The target was a protein from Porphyromonas macacae annotated as "Zn-ribbon-containing, possibly RNA-binding protein and truncated derivatives", or perhaps one domain of it.

Target sequence: MRRAEPQRLGDVLDEWLTNEPELHERLMEAKLLQILPTALGPFEKFIAKKYVRDGILYLRMHSAAARQQLMTIREELRQKLNEQVGVELLRDIDIR

The binder was a 112-residue nanobody, starting from: EVQLVESGGGLVQAGGSLRLSCVASGIIVGRVPMAWYRQPPGNERDWVATIAKGTTLYADSVKGRFTVSRDNAKNTLYLQMNSLEPEDTATYYCWDMFNQIWGQGTLVTVSS

The site was largely helical and combined two stretches of the target, T38 to F46 and A65 to Q84. Numbering runs sequentially along each chain and follows no antibody scheme. All structures and outcomes were computed, not measured. Each trial was compared with the reference, the best design up to that point.

## Trial 1: K53W

K53W, in the binder's CDR2, greatly worsened predicted binding. The lysine had lain against target T72 and I73 and formed a salt bridge with E76. Tryptophan is bulky and cannot supply that charge, which may explain why the variant could not be placed reliably on the target.

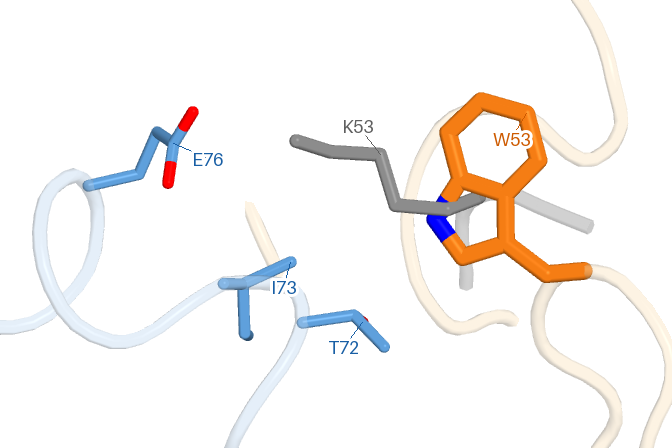
K53W beside target T72, I73 and E76, with the old side chain gray, the new one orange and target residues blue. Here and below, any dashes link polar atoms that lie close in one sampled model; only those that persist from model to model count as bonds in the text.

## Trial 2: A52V

The CDR2 edit A52V was predicted to stabilize binding and entered the reference. Valine, like alanine, touched target Q69. Meanwhile, binder T50 lost its packing against Q69, K53 its packing against target T72, and T55 a hydrogen bond to Q69. The added nonpolar bulk may have helped, but the contacts did not explain the gain.

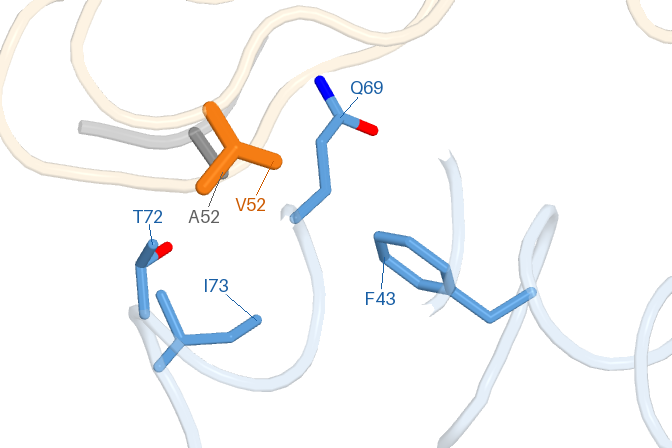
A52V with target F43, Q69, T72 and I73.

## Trial 3: F98Q

The F98Q form was expected to grip the target much less tightly. In CDR3, the phenylalanine had rested against target I73, E76, L77 and K80, along one helical face. Glutamine gave no dependable complex, suggesting that a polar amide could not replace the ring's broad nonpolar surface.

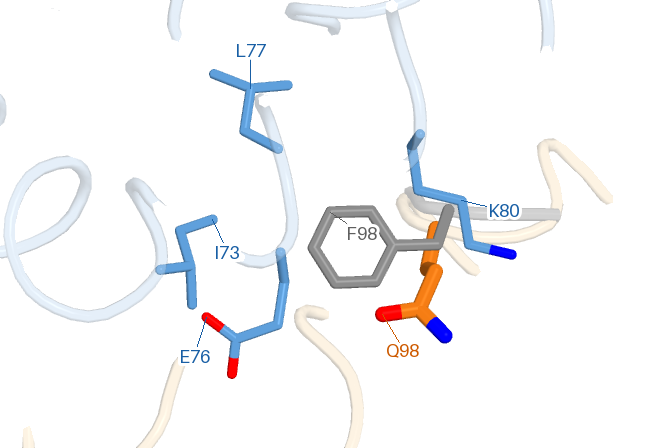
F98Q laid onto the earlier pose, near target I73, E76, L77 and K80.

## Trial 4: F98D

With F98D, the binder was predicted to fall far short of the reference, and its placement became uncertain. Aspartate removed the ring that had covered target I73 and L77, and its negative charge may also have been repelled by target E76.

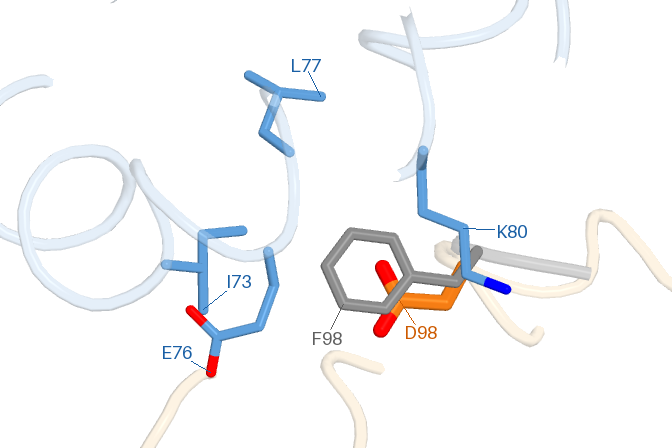
F98D overlaid on the earlier pose, with target I73, E76, L77 and K80.

## Trial 5: L57K

L57K, in CDR2, sharply reduced modelled binding. Leucine had contacted target F46 and A66, whereas the lysine variant found no convincing bound arrangement. Bringing a charge onto this nonpolar patch was probably costly.

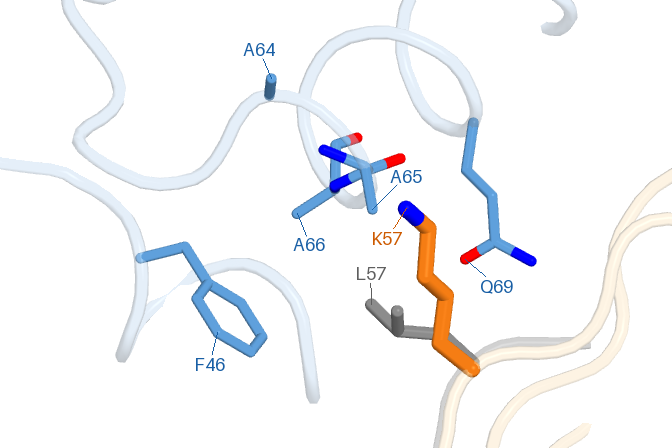
L57K laid onto the earlier pose, near target F46, A65, A66 and Q69.

## Trial 6: K53Y

K53Y was computed to be strongly destabilizing for binding. In the reference, lysine hydrogen-bonded to the backbone of target T72 and paired with E76. Tyrosine lay against target T72 and I73 but made neither polar interaction. As with tryptophan, aromatic surface appeared to be a poor exchange for the charged amine.

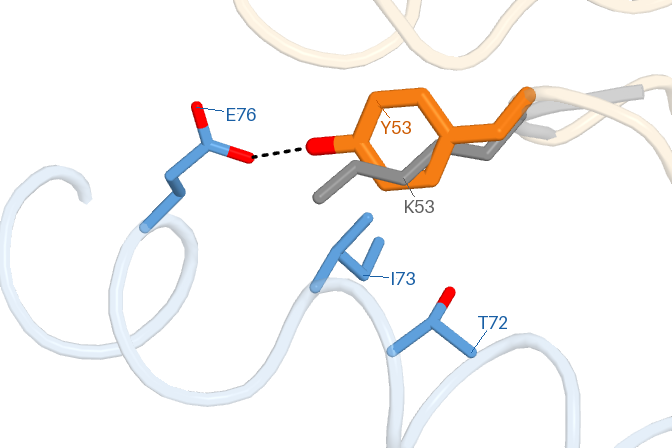
K53Y with target T72, I73 and E76.

## Trial 7: F98L

The F98L form had a much weaker predicted hold on the target. The ring's contacts with target I73, E76, L77 and K80 gave way to just a backbone hydrogen bond to K80. Hydrophobicity alone therefore seemed insufficient at this position.

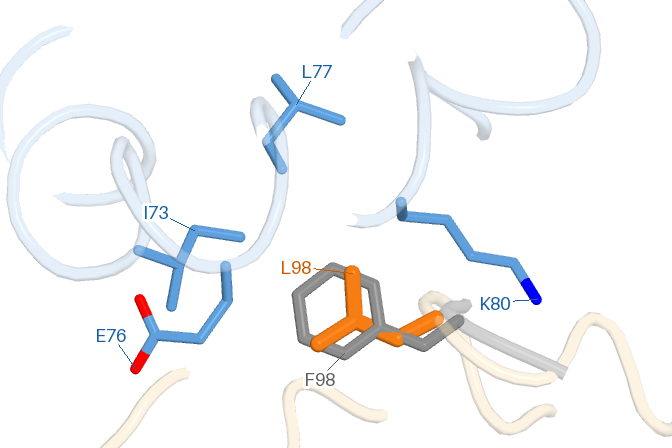
F98L with target I73, E76, L77 and K80.

## Trial 8: F98V

Carrying F98V, the binder was expected to bind far less well than the reference. No reliable complex emerged. The short, branched valine probably could not span the target helix from I73 to K80 as phenylalanine had.

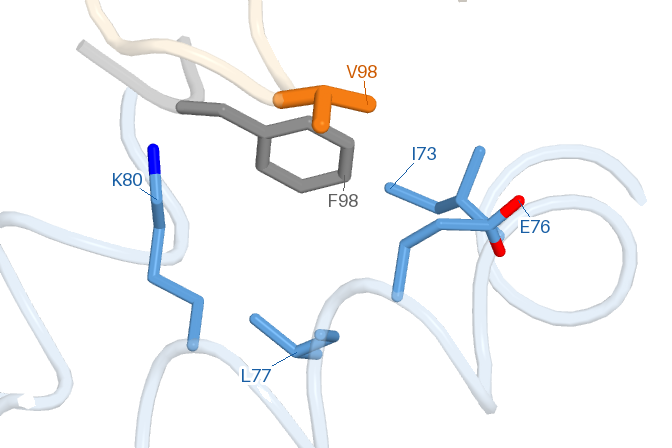
F98V beside target I73, E76, L77 and K80.

## Trial 9: T50I

T50I, in CDR2, improved predicted binding and joined A52V in the reference. Isoleucine kept threonine's contacts with target P42 and F43 and its backbone hydrogen bond to Q69. Exchanging a hydroxyl for hydrocarbon plausibly suited those nonpolar rings. Elsewhere, binder Y37 reached target P42, binder D46 formed a salt bridge with target K45, and binder T55 regained its hydrogen bond to Q69.

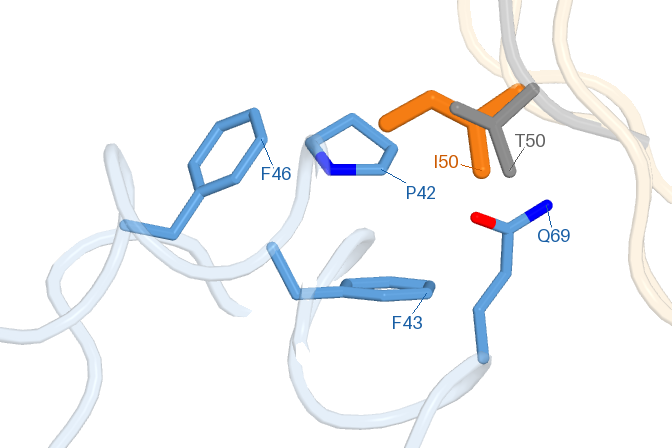
T50I with target P42, F43, F46 and Q69.

## Trial 10: L57E+F98L

L57E+F98L was predicted to destabilize binding severely. Binder position 57 exchanged target A65, A66 and Q69 for F46, while L98 this time retained the phenylalanine's partners. Binder R31 gained bonds to target Q69 and E76, and binder P33 met target F43. However, the binder lost its D46 salt bridge, its I50 backbone hydrogen bond and the contact of W47 with target F46. F98L had already been damaging alone, so the contribution of L57E remained unclear.

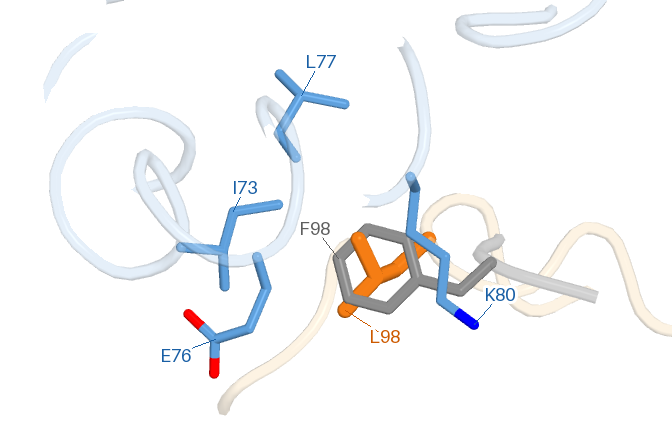
The F98L edit of the pair, with target I73, E76, L77 and K80.

## Trial 11: L57R+F98R

The L57R+F98R form was modelled as gripping far less tightly and could not be positioned with confidence. Long, charged side chains replaced the leucine beside target A65, A66 and Q69 and the ring over target I73 and L77. Either loss of nonpolar packing could have been responsible.

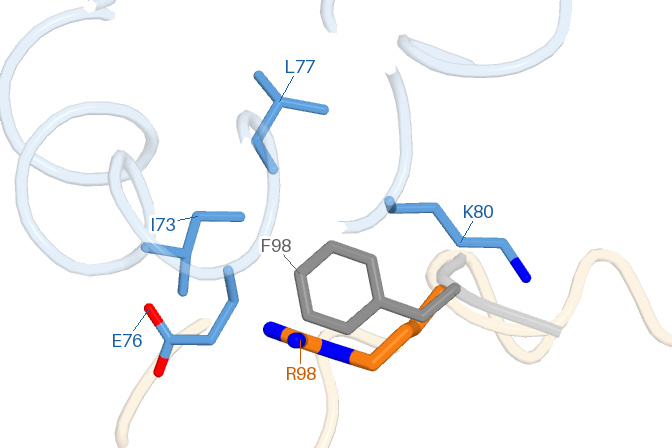
F98R laid onto the earlier pose, near target I73, E76, L77 and K80.

## Trial 12: V52P+T56S

With V52P+T56S in CDR2, predicted binding dropped far below that of the reference. Valine had touched target F43 and Q69, whereas proline touched Q69 and I73. Position 56 only grazed Q69 in either form. Binder I50 and T55 lost their backbone hydrogen bonds to Q69, and binder L57 traded Q69 for target F46. Proline may have distorted the loop, although the edits were not tested separately.

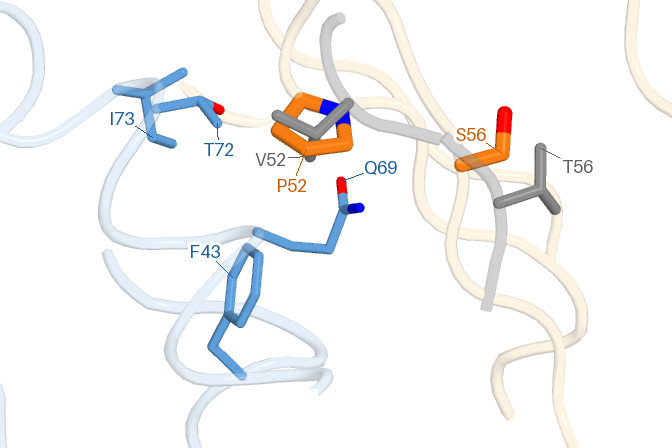
V52P+T56S with target F43, Q69, T72 and I73.

## Trial 13: T55S+W95Y

T55S+W95Y strengthened predicted binding, and both edits were carried forward. In CDR2, serine preserved threonine's hydrogen bonds to target Q69 and also nestled against it. In CDR3, tyrosine kept tryptophan's contact with target P42 but not G41. Binder V52 gained target I73, while binder M97 exchanged I73 for P42. The smaller side chains may have let the loops settle better, but neither edit could be credited alone.

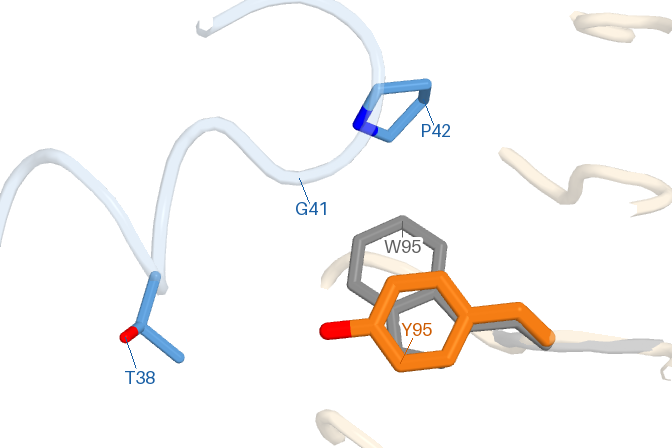
W95Y with target T38, G41 and P42.

## Trial 14: A35F+K53L

A35F+K53L was computed to be highly unfavorable for binding and yielded no trustworthy arrangement. Binder A35, in CDR1, had sat against target P42, where phenylalanine may have been too large. Leucine could not reproduce the lysine's bonds to target T72 and E76. The two effects could not be separated.

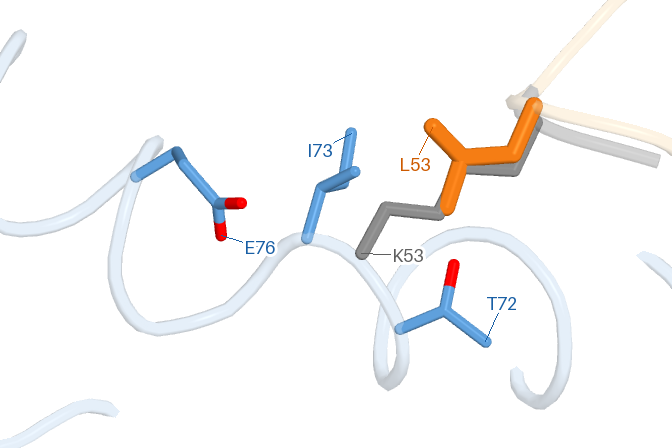
K53L overlaid on the earlier pose, with target T72, I73 and E76.

## Trial 15: T56K

The T56K form was expected to hold the target much more weakly, and its bound position was unresolved. The CDR2 threonine had only brushed target Q69, so direct contacts did not account for so large a loss.

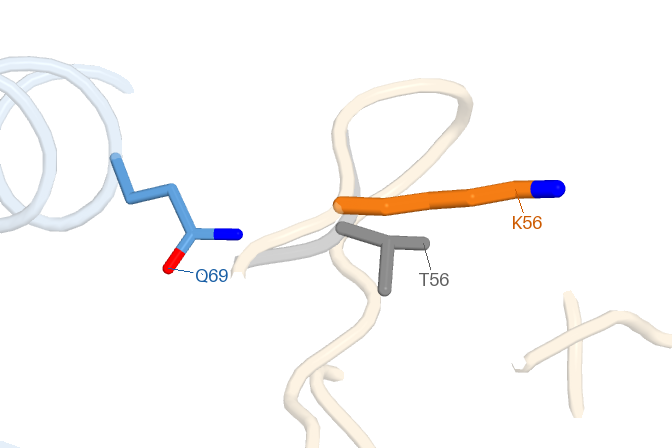
T56K laid onto the earlier pose, beside target Q69.

## Trial 16: A35W+F98H

With A35W+F98H, the binder trailed the reference by a wide margin in predicted binding, and no credible complex was obtained. Tryptophan may have crowded target P42, which alanine had touched. Histidine, though aromatic, is smaller and more polar than phenylalanine and may have covered target I73 and L77 poorly. Neither edit was tested alone.

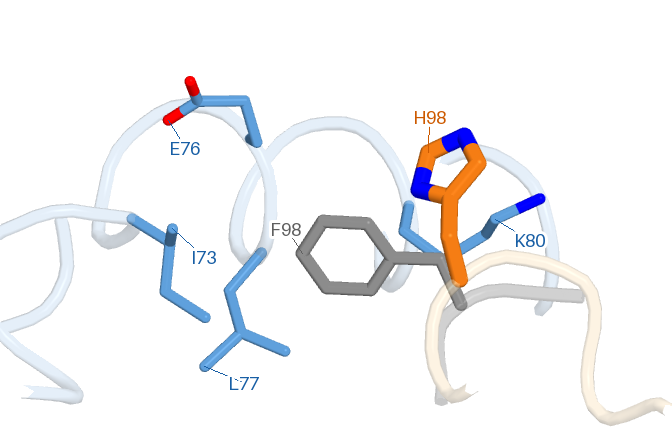
F98H overlaid on the earlier pose, near target I73, E76, L77 and K80.

## What the predictions favored

The best design carried T50I+A52V+T55S+W95Y. Its interface was modelled with confidence, and its predicted binding was far better than that of the starting nanobody.

Final sequence: EVQLVESGGGLVQAGGSLRLSCVASGIIVGRVPMAWYRQPPGNERDWVAIIVKGSTLYADSVKGRFTVSRDNAKNTLYLQMNSLEPEDTATYYCYDMFNQIWGQGTLVTVSS

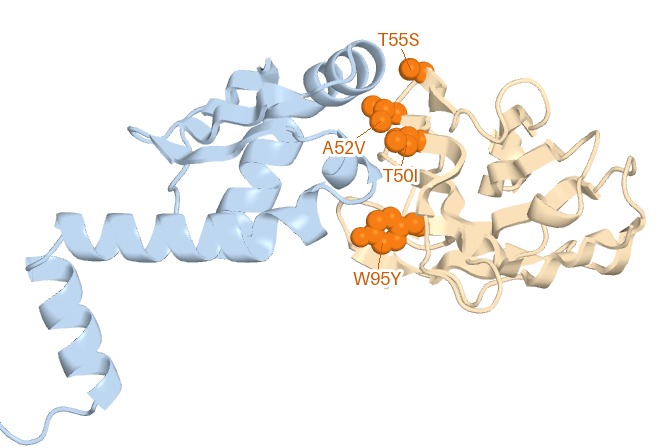
The whole final complex, with the target pale blue, the binder pale orange and side chains that differ from the start as orange spheres.

The predictions favored a binder that covered the target's nonpolar patch at P42, F43 and F46 with hydrophobic or aromatic side chains, here W47, I50, V52, L57, Y95 and M97. They also favored phenylalanine at binder position 98, against target I73, E76, L77 and K80; no replacement tried came close. Polar interactions complemented this packing: binder K53 paired with target E76, binder D46 paired with target K45, and CDR2 held target Q69 through backbone hydrogen bonds and a small hydroxyl side chain at position 55.

The predictions disfavored aromatic replacements for binder K53, smaller or polar replacements for F98, and lysine at 56 or 57. Bulky residues at 35, proline at 52 and other charges at 57 also appeared only in much poorer designs, although always alongside a second edit. The predicted gains came from modest changes in size or polarity within the existing interface.